The target is a kinesin light chain-like protein from Paramuricea clavata, or possibly one domain of it. The site is a largely helical surface with a short loop, mixing hydrophobic side chains with charged ones and histidines. The binder is an antibody Fv.

Target sequence: MNDYKSALESHQHALQIRLKLFGEDHSDTAANYDNIGDTQHEMKDYKSALESKQKALQIRLKLFEEGHSDTATVEVMTAFQLHNT

Starting design: VH: EVQLQESGPSLVKPSQTLSLTCSVTGDSVSRHSWSWIRKFPGNKLEYMGYIFNDGDTAYHPSLKSRISITRDTSKNQYYLQLNSVTTEDTATYYCARADGEYWGQGTSVTVSS VL: DIVLTQSPATLSVTPGDSVSLSCRASQSVYDGLHWYQQKSHESPRLLIKYISTLLSGIPSRFSGSGSGTDFTLSINSVETEDFGMYFCQQLDEIIATFGGGTKLEIK

Modelled complex:
């Protein structure tokens, strides 16, 4: 439990740096939200864990859409959204 | 497909201002954060500073009094100005996306009388 | 300032040898530790981010490990294209810093 609180503080510190350097729409920022969510889950804060994981997914879907709008395959976005709802 | 290219003088006299341009293709200057890095003789690398996607900047404390990083989103370029150069500013200068995944080729700058 | 100390300064090996390059931080850097390669007349190339995550296109003979203040880049069976400079970089502060580098050269 104490290790998870310290890990959460470290992930939150890293998140502030990545948000400033890379912005929200970056795969490293999404991974950071995943790590926060994993730690919140281990602390049994399941509501916060879900919110963090949803934020990571939201970012990844946006990055996938942007990559494919330049290269032409949008149908994969629909499949991903259906699979994860 | 993201490409960065530095341009500017290769020789600058002491006390002058070093001005470099980074031209970016395949990505938008306004959507990311961008950095200037330099490599001194002897292979030491130094982050000089950043321009963030919101247009704010952060500079290495030792350079803060003489450095300026700016951008022009209509030209998809960003710039380095380093005032009052000395021979200690002789280096290869790189532009790079802030996440370190894309770098320019580097441009060699000598500060000499 | 977080100071990164790399050792050895130079490592002379024969192709096929396996090697480990050390990076030590003056204070704990959580997971914000990257590794770059720079060959002669080239720009730095990001190899590994966040201690152990290989970038796409980087050969699997490269790996990263460590925690706290002690980090290692390992190359299993060095190839001739691997010779050059290797730098660690911290990302635990807004202004990143690099280590002094390790030169990997042919024996």
């Amino acid at each position: 439990m104490n290790d998870y609180k310290s890990a959460l503080e470290s992930h939150q510190h890293a998140l502030q740096i990545r948000l400033k350097l890379f912005g929200e729409d970056h795969s490293d920022t999404a991974a950071n939200y995943d790590n926060i969510g994993d730690t919140q889950h281990e602390m049994k804060d399941y509501k916060s864990a879900l919110e963090s994981k949803q934020k990571a997914l939201q970012i990844r879907l946006k990055l996938f859409e942007e990559g494919h709008s330049d290269t032409a395959t949008v149908e994969v976005m629909t499949a991903f959204q259906l699979h994860n709802t | 497909e993201v490409q960065l290219q530095e341009s500017g003088p290769s020789l600058v006299k002491p006390s002058q201002t070093l001005s470099l341009t980074c031209s970016v293709t395949g990505d938008s200057v306004s959507r990311h954060s961008w950095s200037w890095i330099r490599k001194f003789p002897g292979n030491k690398l130094e982050y000089m500073g950043y321009i963030f996607n919101d247009g704010d900047t952060a500079y290495h404390p030792s350079l803060k009094s003489r450095i300026s990083i700016t951008r022009d989103t209509s030209k998809n370029q960003y710039y380095l100005q380093l005032n009052s150069v000395t021979t200690e500013d002789t280096a290869t200068y790189y532009c790079a996306r802030a996440d370190g995944e894309y770098w320019g080729q580097g441009t060699s700058v000598t500060v000499s009388s | 300032d977080i100071v990164l100390t790399q050792s050895p300064a130079t490592l002379s090996v024969t192709p096929g040898d396996s090697v480990s390059l050390s990076c030590r931080a003056s204070q704990s850097v959580y997971d914000g530790l990257h590794w770059y390669q720079q060959k002669s007349h080239e720009s730095p190339r990001l190899l590994i981010k966040y201690i152990s995550t290989l970038l796409s296109g980087i050969p699997s003979r490269f790996s990263g490990s460590g925690s706290g203040t002690d980090f290692t880049l390992s190359i299993n069976s060095v190839e001739t294209e691997d010779f050059g400079m290797y730098f660690c970089q911290q990302l635990d502060e807004i202004i990143a810093t690099f280590g002094g580098g390790t030169k990997l050269e042919i024996k």

H: and L: mark the binder's heavy and light chains, and residues without a prefix belong to the target. Numbering runs sequentially along each chain. All structures and outcomes here are computed predictions, not measurements.

At the start, the heavy chain gathers around K20, L21, F22 and H26. The light chain shares that patch, reaches along the helix to S10, and forms salt bridges from L:D31 to R18 and from L:K49 to D28. Each round makes replacements in the best design so far, the incumbent.

Do H:D54Y, L:L91F, L:D92E and L:I94S do anything to predicted binding? Not really: together they are neutral, and the incumbent stays. The longer L:E92 lies against H13, and L:F91 trades F22 for I17. Meanwhile the small L:S94 gives up isoleucine's packing on I17, K20 and L21, and K20 loses its salt bridges to H:D54 and H:D56. Gains and losses may cancel.

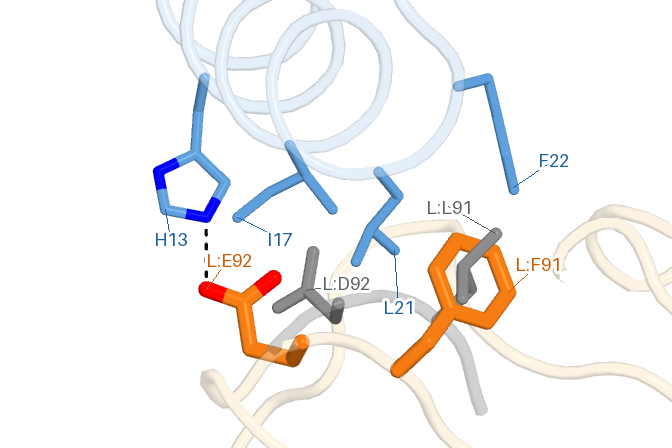
L:L91F and L:D92E beside H13, I17, L21 and F22, with old side chains in gray, new ones in orange and target residues in blue. The close-ups each come from a single predicted structure, whose polar contacts are dashed; the text follows the consensus of the predictions, so the two can differ.

Imagine a binder that differs from the incumbent only by H:N53S. How would its predicted affinity compare? It is roughly unchanged, so the serine is not kept. The asparagine in CDR-H2 only grazes F22 and G23, and serine makes no lasting contact, so there was probably little to lose.

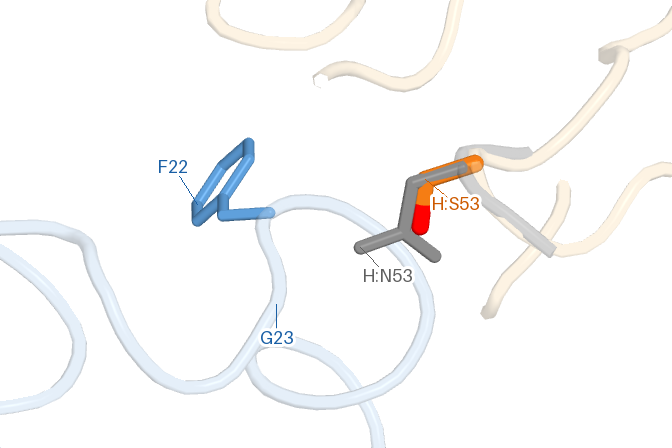
H:N53S with F22 and G23.

Will H:S33I, H:D54V and H:A98Y let the modelled binder engage more strongly? No, far less strongly, and they are dropped. In the incumbent, H:S33 hydrogen-bonds to the backbone of L21, H:D54 pairs with K20, and H:A98 sits at the edge of L21 and F22. The variant cannot be placed reliably, so the cause is uncertain, but isoleucine and valine cannot supply those polar contacts, and tyrosine may be too large.

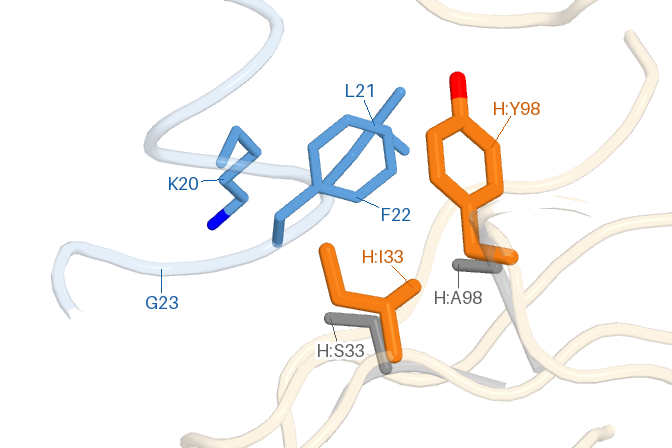
H:S33I and H:A98Y laid onto the earlier design's pose, near K20, L21, F22 and G23.

Would H:A98G, L:Y50W and L:L91Y be worth keeping? No, predicted binding declines. Tryptophan in CDR-L2 preserves the hydrogen bond to D28 and still lies on R18, but its other packing moves from D28 to F22. L:Y91 loses leucine's contact with F22, H:G98 hardly reaches the target, and L:Y30 lets go of H11. The cost cannot be assigned to any one replacement.

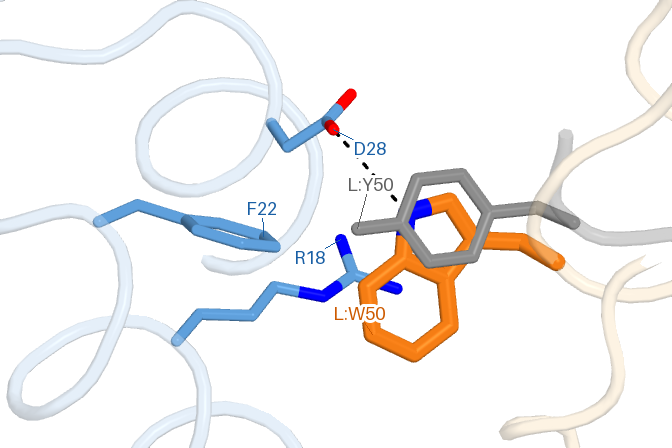
L:Y50W among R18, F22 and D28.

With H:F52L, H:D99E, L:D92M and L:I94L, is the binder expected to become less sticky? No, it is predicted to be stickier, and this variant becomes the incumbent. In CDR-L3, L:M92 keeps the backbone hydrogen bond to H13 and adds packing against H13 and A14, while L:L94 holds K20 and L21 but releases I17. H:L52 still covers K20 and L21, and H:E99 still meets F22 and hydrogen-bonds to H26. Elsewhere, L:D31 gains a hydrogen bond to N35 and L:L91 slips off L21 and F22. Methionine's nonpolar contact with the helix is a plausible contributor, though this round does not isolate it.

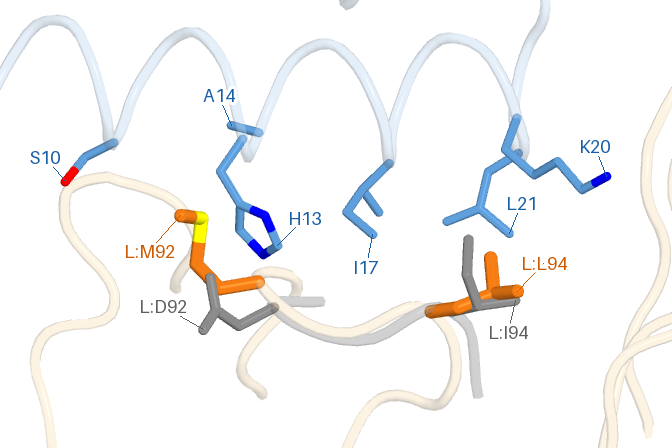
L:I94L and L:D92M along the helix bearing H13, A14, I17, K20 and L21.

Is the variant with H:L52F, H:E99D, L:Y30F and L:M92A predicted to be the better binder? No, it is comparable, and the incumbent stands. The heavy chain reversions preserve most of their contacts. Phenylalanine lacks the hydroxyl of L:Y30 and loses the hydrogen bond to H11, while L:A92 only brushes H13 and I17. This suggests that neither the hydroxyl nor the long methionine is essential.

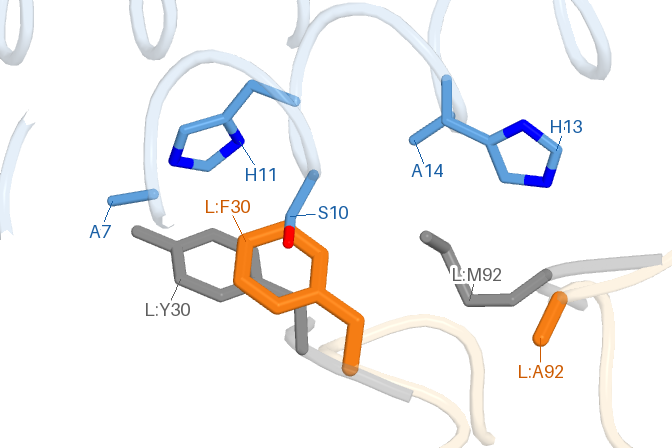
L:Y30F and L:M92A with A7, S10, H11, H13 and A14.

Does H:A98W alone do anything to binding? Yes, it is predicted to weaken it greatly, and it is discarded. The alanine in CDR-H3 rests against F22, whereas the tryptophan variant has no dependable docking position. The likely reading is that a space suited to a methyl group cannot take an indole ring.

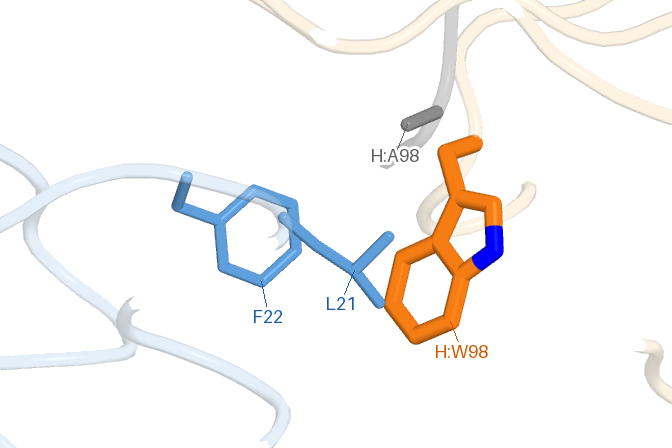
H:A98W next to L21 and F22.

Picture the incumbent with H:S33I, H:E99W, L:Y30T and L:Y50H. How would its affinity compare? It is predicted to be far lower, so none is kept. The original side chains hydrogen-bond to the L21 backbone, H26, H11 and D28, respectively. No trustworthy complex emerges for the variant, but disturbing polar contacts right across the site may leave too little to orient the binder.

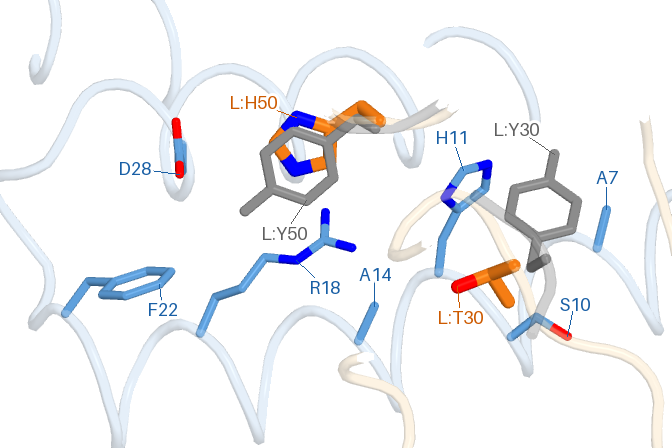
L:Y50H and L:Y30T laid onto the earlier design's pose, with S10, H11, R18 and D28.

Will L:M92V let the binder engage more strongly? No, the prediction is for much weaker engagement, and methionine stays. Valine retains the backbone hydrogen bond to H13 but loses the packing on H13 and A14. The salt bridge from H:D56 to K20 and the contact of L:Y30 with A7 also go. These losses hardly explain so large a drop, since alanine was tolerated here alongside other replacements. Perhaps valine's branching, right beside the backbone, fits this loop poorly.

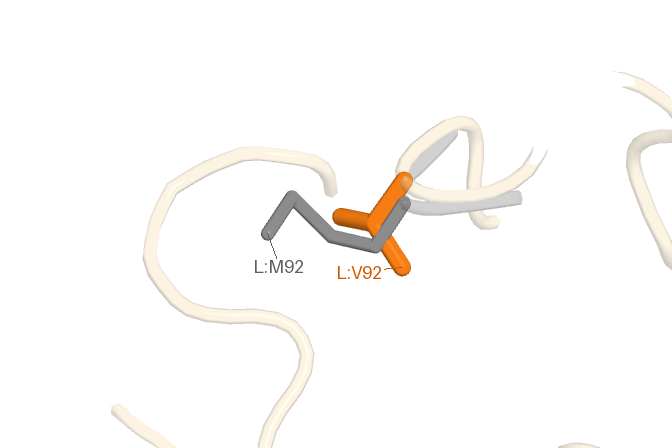
L:M92V, with the old binder laid onto the new pose.

If H:L52F, H:D54N, H:A98S and L:Y30F were adopted, would they earn their place? No, computed binding declines. H:F52 reaches K20 but not L21, H:N54 loses an already faint touch on K20, and L:F30 cannot hydrogen-bond to H11. H:S98 sits more loosely on F22 than alanine does, and its neighbour H:E99 leaves H26. Both phenylalanines appeared in a neutral round, which casts some suspicion on the other replacements.

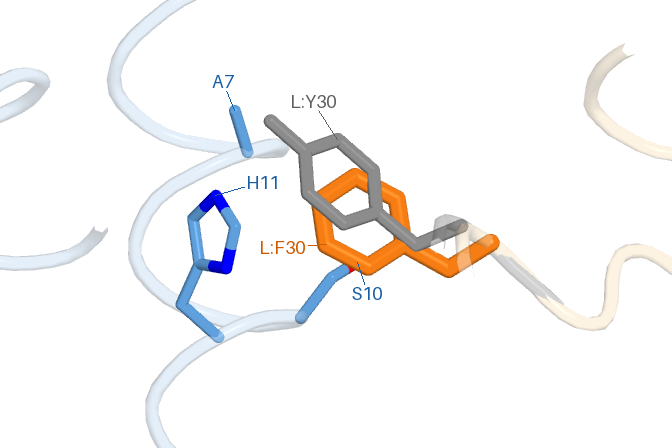
L:Y30F facing A7, S10 and H11.

Do H:L52F, H:A98Q, L:Y30L and L:D31M make the modelled binder less sticky? Yes, far less, and the incumbent remains. With no reliable placement for the variant, only the old contacts offer clues. Methionine cannot reproduce the salt bridge from L:D31 to R18 and is a poor partner for N35. Glutamine again puts a larger side chain where H:A98 meets F22.

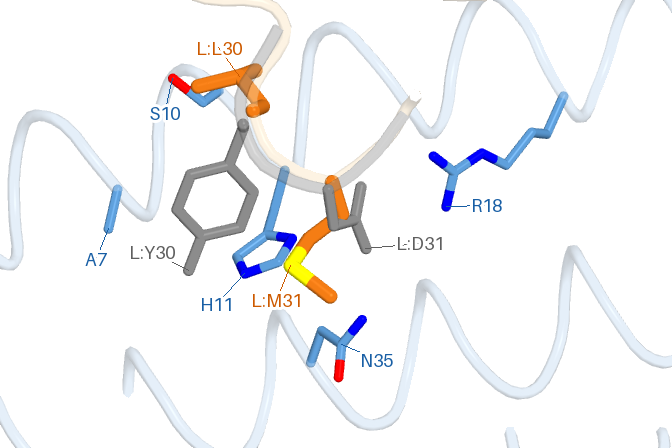
L:Y30L and L:D31M laid onto the earlier design's pose, near S10, H11, R18 and N35.

Is the H:N53L variant predicted to be the better binder? Yes, and it becomes the incumbent. Where asparagine only skims K20, F22 and G23, leucine settles against F22. As the sole replacement it earns the credit, probably by covering more of that hydrophobic side chain. The gain comes despite the loss of the salt bridge from H:D56 to K20, suggesting that this pairing matters little.

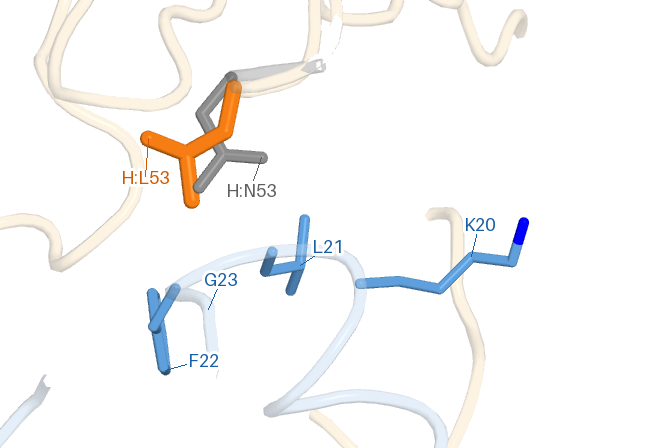
H:N53L beside K20, L21, F22 and G23.

Do H:L53D, L:Y30Q, L:Y50A and L:L91I have any effect on binding? Yes, they weaken it sharply in the prediction and are set aside. The variant finds no convincing position on the target. Plausibly, aspartate puts an unwelcome charge beside F22, while alanine removes the ring and hydroxyl with which L:Y50 holds R18 and D28.

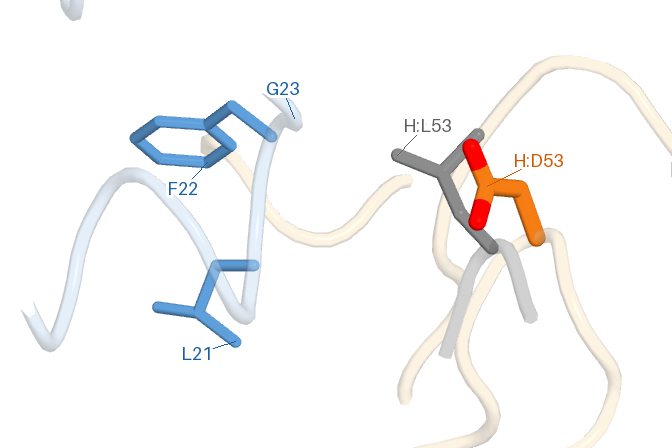
H:L53D laid onto the earlier design's pose, with L21, F22 and G23.

Suppose the binder carries H:R31A, H:E99M, L:D31T and L:L94Y. How does its affinity compare with the incumbent's? It is computed to be far lower, and nothing carries forward. H:M99 lies on L21 and F22 but abandons H26. L:T31 keeps the hydrogen bond to N35 without the salt bridge to R18, and L:Y94 moves from K20 and L21 to I17. H:R31 had only a glancing contact with E66. Nonpolar contact seems a poor substitute for the lost polar pairings.

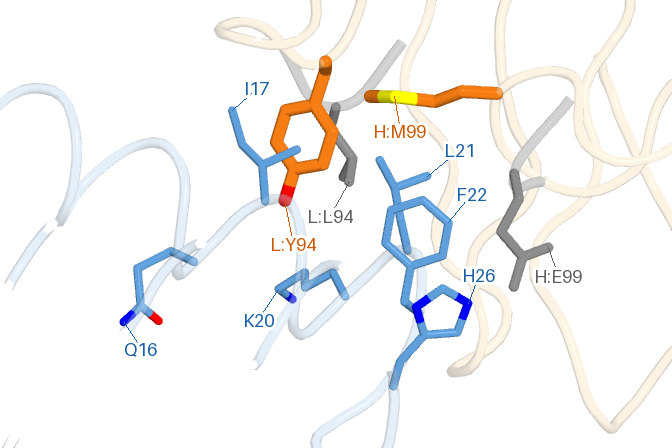
H:E99M and L:L94Y with I17, K20, L21, F22 and H26.

Will H:L53F, H:A98P, L:Y30W and L:D31E give a stronger predicted grip? No, a weaker one, so the incumbent holds. H:F53 spreads over L21, F22 and G23, H:P98 meets F22, and L:W30 hydrogen-bonds to S10 instead of H11. L:E31 keeps its charge but turns to H11 and N35, leaving R18. That lost salt bridge, or proline's constraint on CDR-H3, may outweigh the added packing.

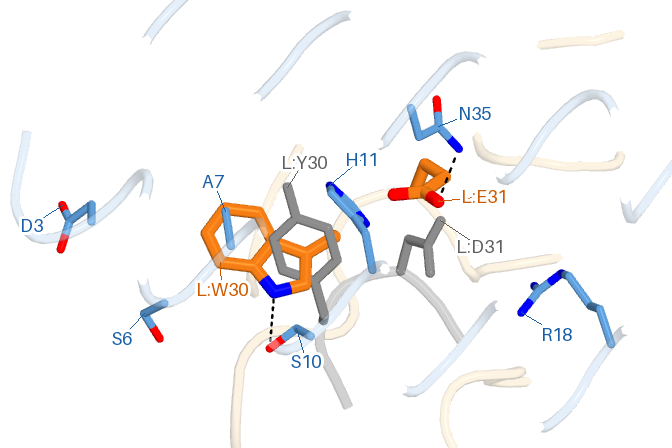
L:Y30W and L:D31E near A7, S10, H11, R18 and N35.

Would H:E99M, L:Y50T and L:L91W be worth adopting? No, predicted binding falls steeply. Methionine again fails to engage H26, and the short L:T50 loses tyrosine's hold on R18 and D28. For all its size, L:W91 only brushes I17 and R18, while H:L53 comes away from F22. Losing contacts at both H26 and D28 is a likely cause.

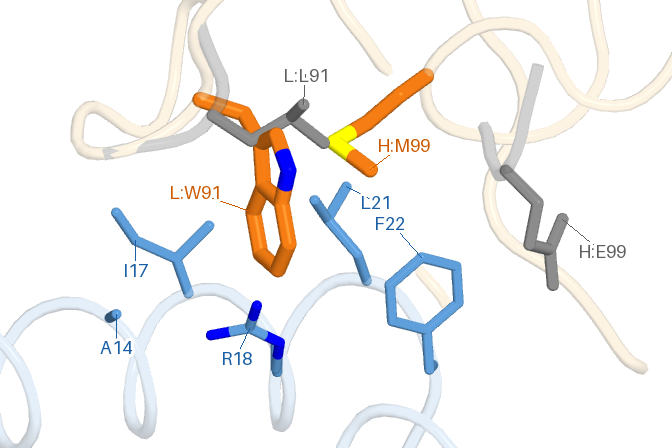
H:E99M and L:L91W with I17, R18, L21 and F22, the old binder laid onto the new pose.

With H:L53H, H:E99M and L:L94M, does the binder become less sticky? Yes, it is predicted to be much less so, and the variant is dropped. H:H53 shifts from F22 to G23, L:M94 keeps K20 but loses L21, and H:M99 lets go of H26. H:E101 also ends up near D28, where like charges may repel. Every variant with H:M99 has lost H26 and fared badly, though always in company with other replacements.

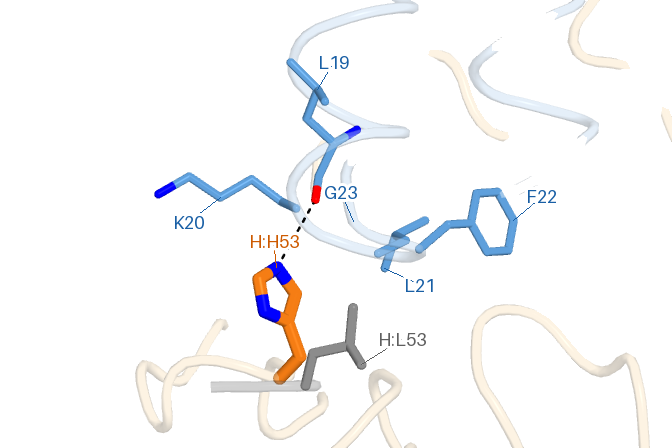
H:L53H beside K20, L21, F22 and G23.

Is the variant with L:Y30G, L:L91Q and L:M92A predicted to bind better? Yes, and it takes over as the incumbent. L:Q91 packs against L21, where leucine had been only just reaching I17. L:A92 keeps the backbone hydrogen bond to H13 while shedding methionine's packing, and L:G30 gives up nearly all of tyrosine's contact with A7, S10 and H11. The contacts alone do not explain the gain. Smaller side chains may let the light chain sit more comfortably against the helix.

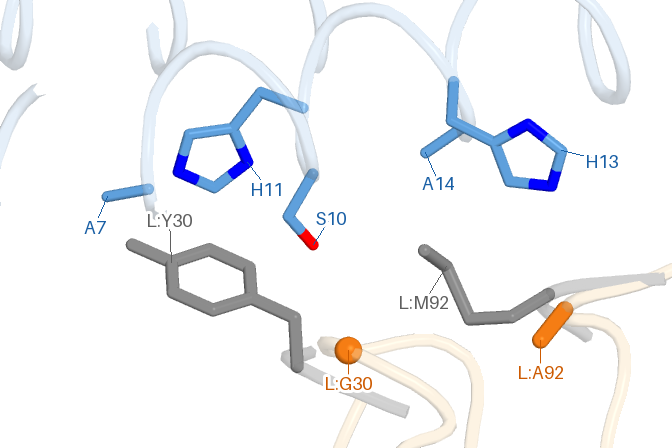
L:M92A and L:Y30G with A7, S10, H11, H13 and A14.

That design is the best overall, with a confidently modelled interface and far better predicted binding than the start. It carries H:F52L, H:N53L, H:D99E, L:Y30G, L:L91Q, L:D92A and L:I94L.

Final design: VH: EVQLQESGPSLVKPSQTLSLTCSVTGDSVSRHSWSWIRKFPGNKLEYMGYILLDGDTAYHPSLKSRISITRDTSKNQYYLQLNSVTTEDTATYYCARAEGEYWGQGTSVTVSS VL: DIVLTQSPATLSVTPGDSVSLSCRASQSVGDGLHWYQQKSHESPRLLIKYISTLLSGIPSRFSGSGSGTDFTLSINSVETEDFGMYFCQQQAELIATFGGGTKLEIK

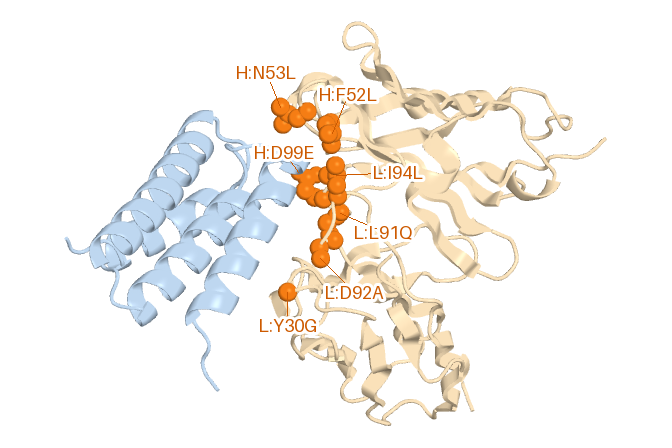
The whole final complex, with the target in pale blue, the binder in pale orange and side chains that differ from the start as orange spheres.

For this target, the predictions favor a binder that covers L21 and F22 with well-fitting, mostly nonpolar side chains. H:Y50, H:L52, L:Q91 and L:L94 surround L21, while the small H:S33 hydrogen-bonds to its backbone. Leucine at H:53, against F22, is the one improvement traced to a single replacement.

Around that patch they favor matched polar partners: an acidic residue at H:99 for H26, aspartate at L:31 for R18, lysine at L:49 for D28, and tyrosine at L:50 across R18 and D28. This evidence comes from combined replacements, and L:K49 was never varied. L:92 holds H13 through a backbone hydrogen bond, and either alanine or methionine serves there. The salt bridges to K20 and the aromatic ring at L:30 appear dispensable.

The clearest things to avoid are tryptophan at H:98 and valine at L:92, each heavily penalized alone. More broadly, the predictions favor keeping alanine at H:98, and they disfavor trading the polar partners of R18, H26 and D28 for hydrophobic bulk.